# Minibinder design against a LIM zinc-binding domain-containing protein

Target sequence: MTGRHLCRPCHNREKAKGLGKYICQRCHLVIDEQPLMFRNDAYHPDHFSCTHCGKELTAEARELKGELYCLPCHDKMGVPICGACRRPIEGRVVNALGKQWHVEHFVCAKCEKPFLGHRHYEKKGLAYCETHYNQLFGDVCYNCGRVIEGDVVSALNKAWCVNCFSCSTCNGKLTLKNKFVEFDMKPVCKRCYEKFPLELKKRLKKLSELAARKAHPKSVGLNSA

Starting binder: GAQLIINIIKIAAKELLAKGQSIVLPQIKEIFKEMSIEELEEVKKELLEIANEAMKKYPPESEKEQLELFFYQKNHYNAKKALEAKKAQ

Predicted complex (target, then binder):
Amino acid sequence: MTGRHLCRPCHNREKAKGLGKYICQRCHLVIDEQPLMFRNDAYHPDHFSCTHCGKELTAEARELKGELYCLPCHDKMGVPICGACRRPIEGRVVNALGKQWHVEHFVCAKCEKPFLGHRHYEKKGLAYCETHYNQLFGDVCYNCGRVIEGDVVSALNKAWCVNCFSCSTCNGKLTLKNKFVEFDMKPVCKRCYEKFPLELKKRLKKLSELAARKAHPKSVGLNSA
Amino acid sequence: GAQLIINIIKIAAKELLAKGQSIVLPQIKEIFKEMSIEELEEVKKELLEIANEAMKKYPPESEKEQLELFFYQKNHYNAKKALEAKKAQ
Repeated sequence: MTGRHLCRPCHNREKAKGLGKYICQRCHLVIDEQPLMFRNDAYHPDHFSCTHCGKELTAEARELKGELYCLPCHDKMGVPICGACRRPIEGRVVNALGKQWHVEHFVCAKCEKPFLGHRHYEKKGLAYCETHYNQLFGDVCYNCGRVIEGDVVSALNKAWCVNCFSCSTCNGKLTLKNKFVEFDMKPVCKRCYEKFPLELKKRLKKLSELAARKAHPKSVGLNSA
Repeated sequence: GAQLIINIIKIAAKELLAKGQSIVLPQIKEIFKEMSIEELEEVKKELLEIANEAMKKYPPESEKEQLELFFYQKNHYNAKKALEAKKAQ
């Protein structure tokens, strides 16, 4: 005679509280023996079995929507598995880096802060927040050291803010349309360079030619060492 | 003997994580099948005592301690079933 008033699980939970005992999460009856404790839930030991195949489970068991599964059966269900905690994902799934993640476990590789649904940036198989992506891989202005937001001047194998690309001698602003020479890894406008003593200009030209040869070393094929 | 398998279980509980437990549990189960009723009674009793002491401190402070508790509880159950199977003969 069921249905008088309390549902059977609710009645059993109240009874277990009074006895200081655990309720089996699978059958909802009081456990009168040594329980098997798994992830804060109690089970009769003979009820700790795969819902799909019936095999007894180990600590590698997966739980999905209140049911237990062995790894092979869980894998066949195509249930997303979090790349961080290795547990099934119920609810919202983040797809990134060729894996699936709980929203709160998908974090920046540098600072470990969760993205929580916000934009992430991917590089070399890792995810980064905007700050650390730009810090590690972004264009950093050679003059001011800041990550460049907006237009970038690419010159002398370096990145520059538009407003930081200027003659190192007179501070006159430069664009890629202006003529300039490289001195000490910085631009010198043509006007300032023309004021340099001839012997200095000759020496700087030789140093520039030597640096160019180091940047393009000869390939030797099978020459090992 | 009973004390040898008990010591093996204690060492395994300290050293193994979930995957290692899954590999070792069946091996221990086979050992139980070869033990005498007297040896199994001793193993069952000792494992129950260990599990009961850990349950007094429930919940565990870490996932490692949770895995240790699970391992003792599972081996206790397996010893109990092996003992029942021998007595049914």

All structures here are computed models, and all binding outcomes are predictions drawn from them rather than measurements.

## Binder helices 2 and 4

Pro26Glu+Lys74Met is predicted to leave the binder about as sticky toward the target as the starting design, which is kept. Position 26, in helix 2, makes no stable contact either way. In helix 4, Met74 retains the lysine's packing against target Leu36 but gives up its salt bridge to Glu56 and hydrogen bond to the Leu57 backbone. Binder Ser22 also loses a hydrogen bond to target Glu60. Binder Lys81 now pairs with Glu56, which may compensate.

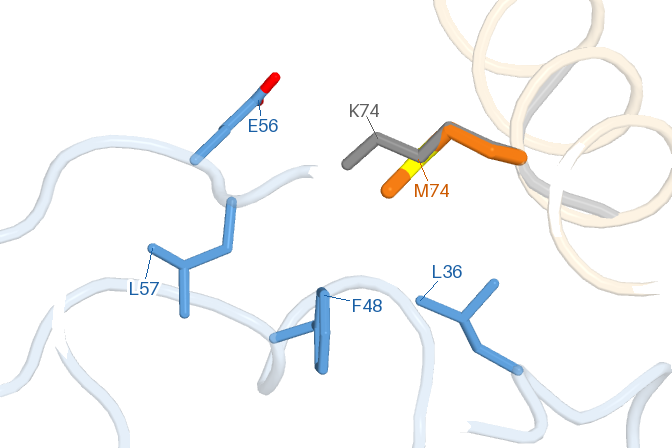
Lys74Met near target Leu36, Phe48, Glu56 and Leu57, with the old side chain gray, the new one orange and target residues blue. These views use one predicted model apiece and draw its polar contacts as dashes; the discussion ignores those that don't recur across predictions.

Status of Asn78Ala: predicted affinity improves over the starting design, and the mutation is carried forward. This helix 4 asparagine only grazes target Glu56, and alanine has no lasting contact, so the contacts do not explain the gain. Alanine favors helices much more than asparagine does and may steady this one.

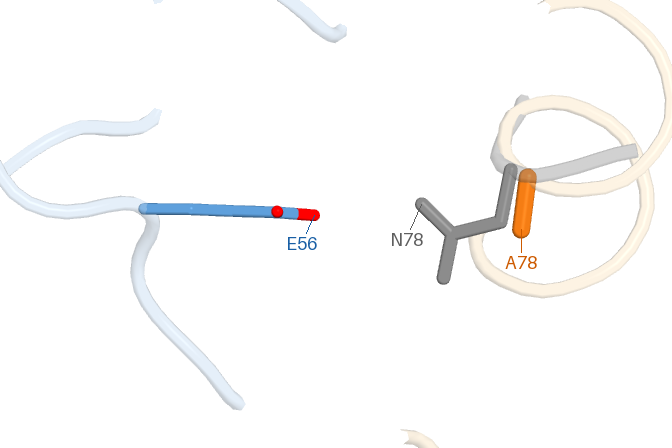
Asn78Ala beside target Glu56.

Once Ala18Pro+Ser22Ala is in place, the binder is predicted to bind more loosely than the best design so far, and the pair is dropped. Both positions lie in helix 2. Pro18 still rests against target Ala59 and Ala22 against target Thr58, but serine's hydrogen bond to Thr58 is gone. Either that loss or proline's disruption of the helix could be responsible.

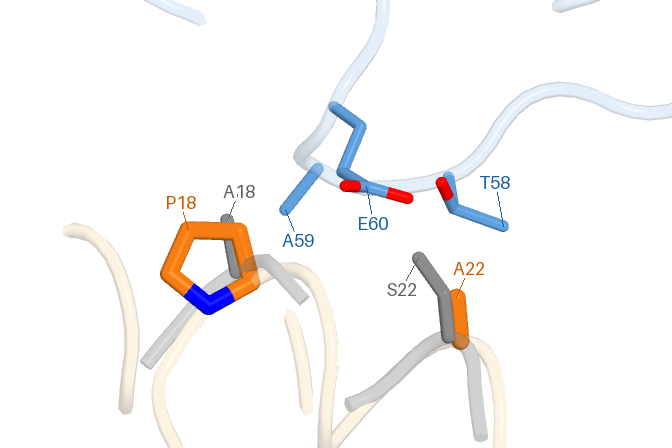
Ser22Ala and Ala18Pro with target Thr58, Ala59 and Glu60.

Ala18Leu+Tyr77Ile is predicted to make the binder far less sticky than the best design so far, and is discarded. Originally Ala18 meets target Ala59, while Tyr77 in helix 4 lies against target Pro45 and Asp46. The variant cannot be placed reliably, so its contacts are unknown. Leucine may crowd a small site, or isoleucine may be a poor substitute for a flat ring.

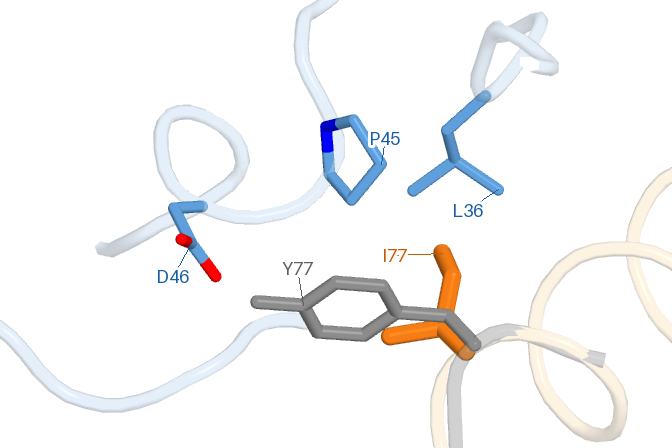
Tyr77Ile with target Leu36, Pro45 and Asp46.

Status of Gln21Met+Glu63Arg: predicted affinity falls sharply from the best design so far, and neither mutation is kept. Position 21 in helix 2 has no persistent contact before or after. Glu63 in helix 4 has none either, but arginine there brings a positive charge close to target Arg39. Repulsion is a plausible cause, though this step does not test it alone.

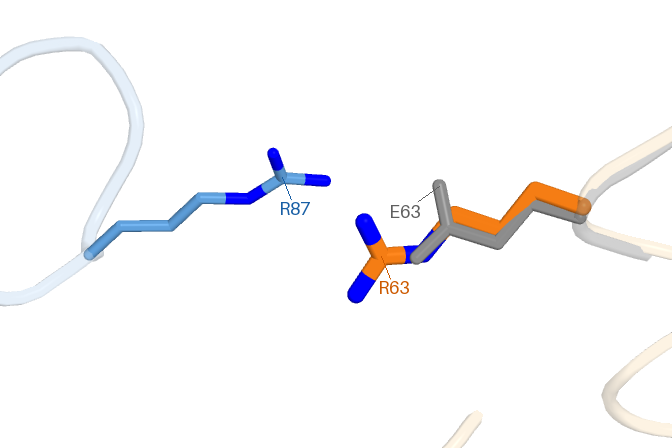
Glu63Arg with target Arg87.

## Around target Met37 and the neighboring surface

With Ala18Arg+Tyr58Ile, the binder is expected to bind much more loosely than the best design so far, so the pair is set aside. Binder Tyr58, in the loop between helices 3 and 4, packs against target Met37 and hydrogen-bonds to Asn40. Isoleucine, shorter and lacking a hydroxyl, does neither. Arg18 also loses alanine's contact with target Ala59. Binder His76 newly touches target Gln34, but two separate parts of the interface have lost their hold.

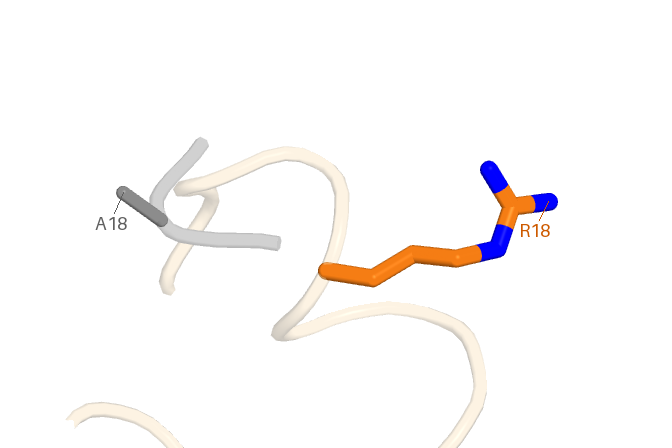
Ala18Arg, with the old binder laid onto the new pose and no target residue near enough to draw.

Leu69Ile is predicted to render the binder far less sticky than the best design so far, and leucine stays. Both side chains pack against target Met37 from helix 4, and binder His76 again reaches target Gln34. The losses appear in helix 2, where Lys19 leaves target Glu60 and Ser22 leaves target Thr58. Isoleucine branches next to the backbone, so it may shift the helices enough to disturb the far side of the interface.

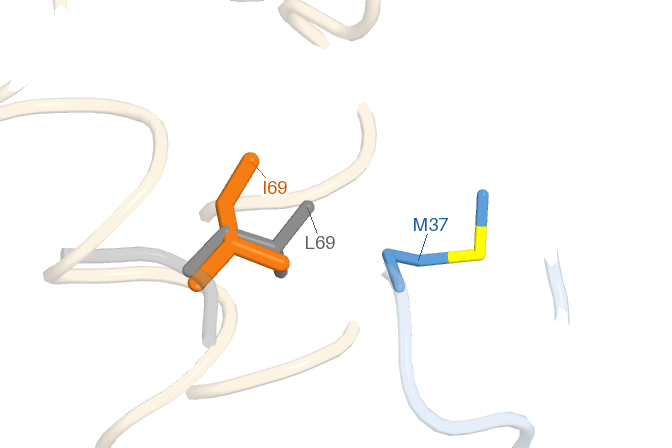
Leu69Ile against target Met37.

Status of Gln66Lys+Tyr77Asp: predicted affinity is far below that of the best design so far, and the pair is dropped. Gln66 in helix 4 only brushes target Phe38, Arg39 and Asn40, while Tyr77 covers target Pro45 and Asp46. No dependable pose emerges for the variant. Each mutation could put like charges together, Lys66 near Arg39 and Asp77 near Asp46, and the second also removes the ring's packing surface.

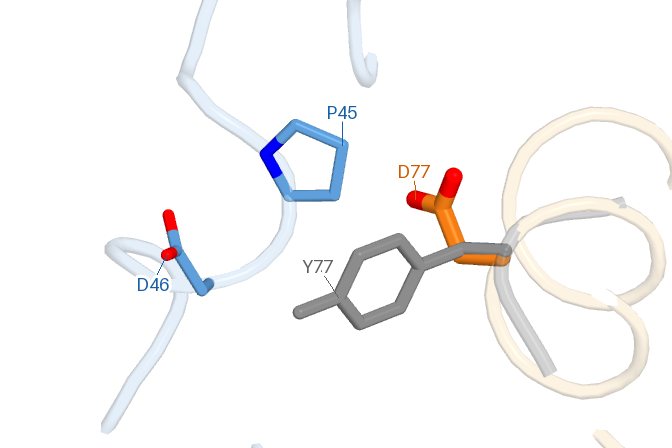
Tyr77Asp near target Pro45 and Asp46, with the variant laid onto the earlier design's pose.

Once Met55Glu is introduced, predicted binding is much looser than in the best design so far, and methionine is retained. From helix 3, Met55 packs against target Tyr22 and Met37. Glutamate still touches Tyr22 and adds a hydrogen bond to it, but abandons Met37. Binder Tyr58 and His76 gain contacts, while Lys19, Ala51 and Phe70 each lose one. A new hydrogen bond apparently cannot pay for placing a charge on this nonpolar patch.

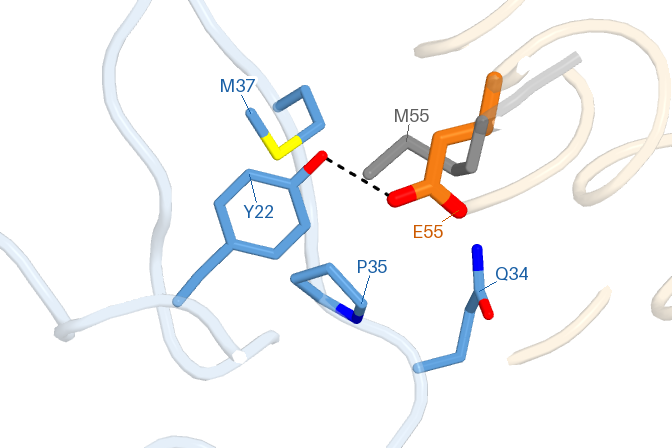
Met55Glu with target Tyr22, Gln34, Pro35 and Met37.

Tyr58Thr+Glu63Trp is predicted to leave the binder far less sticky than the best design so far, and is not kept. The model settles on no trustworthy placement. Threonine has a hydroxyl but is probably too short to reproduce tyrosine's contacts with target Met37 and Asn40. Tryptophan adds bulk where glutamate had no regular partner, and either change could contribute.

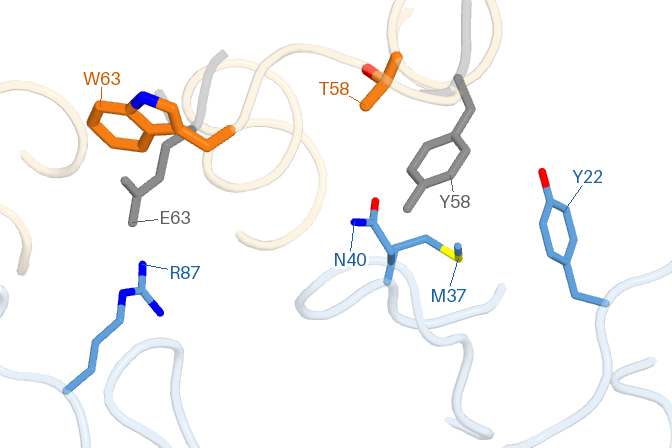
Tyr58Thr and Glu63Trp near target Tyr22, Met37, Asn40 and Arg87, with the variant laid onto the earlier design's pose.

## The flanks and target Gln34

Status of Ala18Asp+Tyr77Val: predicted affinity drops steeply from the best design so far, and the pair is discarded. Asp18 keeps the contact with target Ala59 and also touches target Glu60, bringing two acidic groups together. Val77 holds target Pro45 but no longer reaches Asp46, which forms a salt bridge with binder Lys81 instead. Charge repulsion and reduced packing are both reasonable explanations.

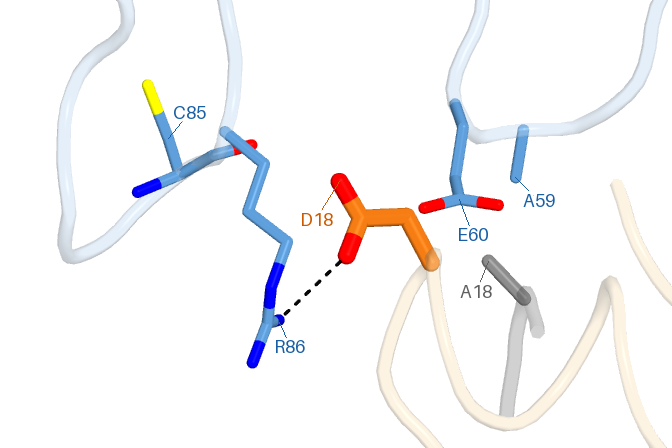
Ala18Asp with target Ala59, Glu60, Cys85 and Arg86.

With Ala51Gln in place, the binder is expected to bind far more loosely than the best design so far, so alanine stays. Ala51 in helix 3 packs against target Gln34, whereas the longer glutamine only skims Gln34 and Pro35. Binder His76 gains a contact with Gln34, but Tyr77 loses target Asp46. The larger side chain may not fit and may nudge the binder out of position.

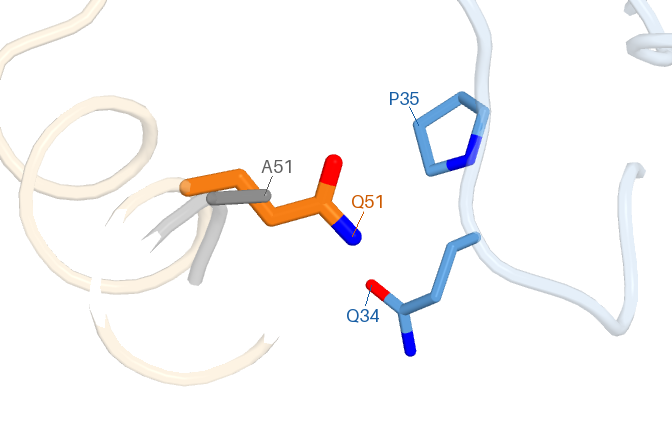
Ala51Gln beside target Gln34 and Pro35.

Leu48Asp+Tyr72Leu is predicted to make the binder stickier than the best design so far, and both mutations are carried forward alongside Asn78Ala. In helix 3, Asp48 replaces leucine's packing against target Gln34 with a hydrogen bond, a natural match for a glutamine amide. Position 72 in helix 4 has no stable target contact either way. Binder His76 now packs on Gln34 and Ala51 no longer does, though that His76 contact also occurs in variants predicted to be much weaker. The hydrogen bond may help, but an indirect effect of Leu72 is also possible.

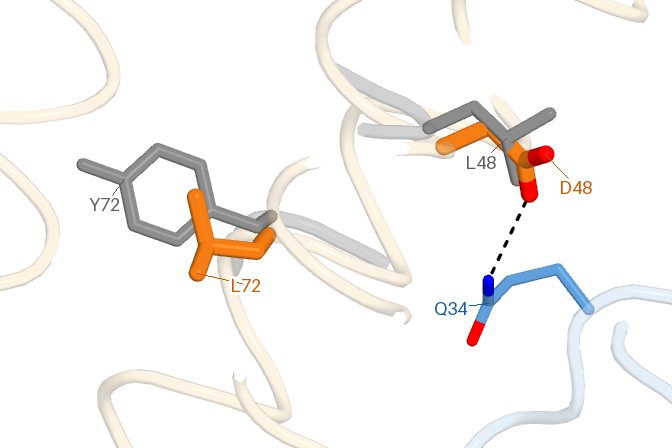
Leu48Asp and Tyr72Leu with target Gln34.

## The binder's loop and helix 4

Status of Tyr58Asn+His76Tyr: predicted affinity is greatly diminished versus the new best design so far, and the pair is dropped. Tyr76 packs against target Gln34 as histidine does, but Asn58 holds neither target Met37 nor Asn40. Binder Met55 picks up target Pro35, and Ser22 loses its hydrogen bond to target Glu60. As with isoleucine and threonine, a shorter residue at binder position 58 accompanies a large predicted loss, which suggests that tyrosine's reach matters.

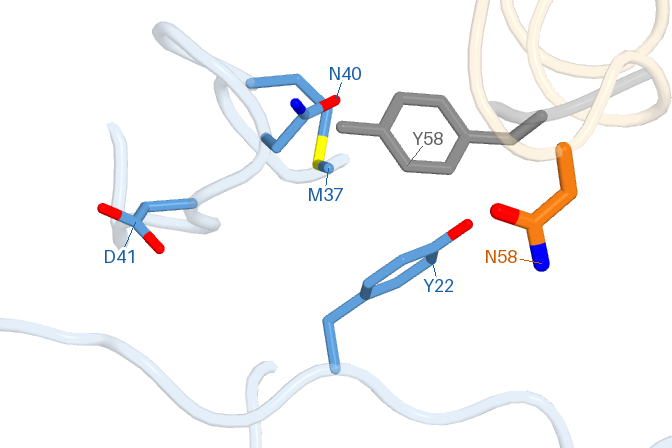
Tyr58Asn with target Tyr22, Met37, Asn40 and Asp41.

Once Pro60Leu+Phe70Val is introduced, the binder is predicted to bind much more loosely than the best design so far, and neither mutation is kept. In helix 4, Phe70 nestles among target Leu36, Phe38, Phe48, Thr58 and Ala59, while valine reaches only Leu36. In the binder's loop, Pro60 has no steady contact and leucine just grazes target Asn40. Binder Met55 and Tyr58 gain contacts with target Pro35 and Asn40, respectively. The underfilled hydrophobic site is the likeliest cause, although losing proline may also loosen the loop.

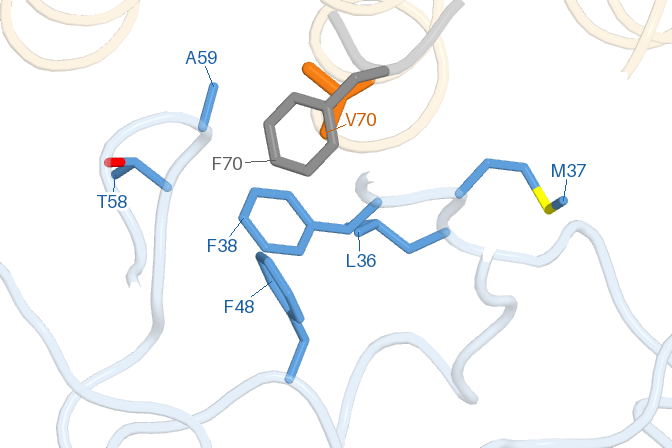
Phe70Val among target Leu36, Met37, Phe38, Phe48, Thr58 and Ala59.

## What the target wants

The best design overall carries Leu48Asp+Tyr72Leu+Asn78Ala. It has a confidently modeled interface and is predicted to bind more tightly than the start.

Final binder: GAQLIINIIKIAAKELLAKGQSIVLPQIKEIFKEMSIEELEEVKKELDEIANEAMKKYPPESEKEQLELFFLQKNHYAAKKALEAKKAQ

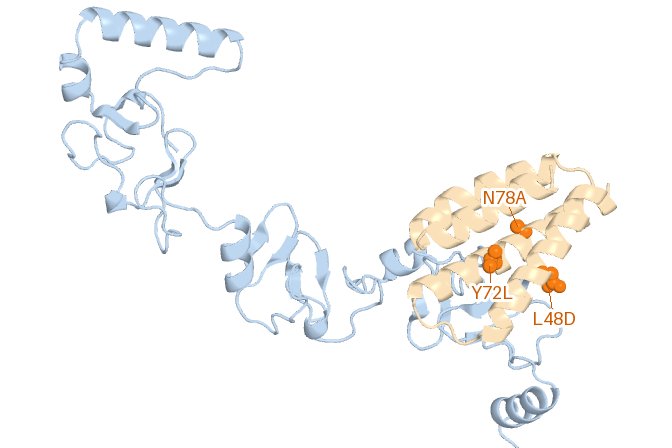
The whole final complex, with the target pale blue, the binder pale orange and side chains that differ from the start as orange spheres.

The predictions favor a hydrophobic center, with a large aromatic at binder position 70 filling the site around target Leu36, Phe38 and Phe48. Binder Met55, Tyr58 and Leu69 surround target Met37, and Tyr77 covers target Pro45 and Asp46. Single mutations support a nonpolar side chain at 55 and leucine over isoleucine at 69. The case for the aromatics rests on paired mutations.

Around that center, the models favor polar partners. Binder Asp48, Asn52 and Gln73 hydrogen-bond to target Gln34, and Gln73 also bonds to the backbone of target Pro35 and Met37. Binder Ser22 bonds to target Thr58 and Glu60. Binder Lys29 and Lys74 pair with target Glu56, and Lys80 with target Glu33, although Lys74 appears replaceable. Alanine is favored at binder positions 51 and 78 and, less certainly, at 18.

The predictions argue against shrinking the contacting aromatics, enlarging Ala51 or putting a charge at 55. More tentatively, they discourage proline within helix 2, positive charges near target Arg39, and acidic residues facing target Asp46 or Glu60.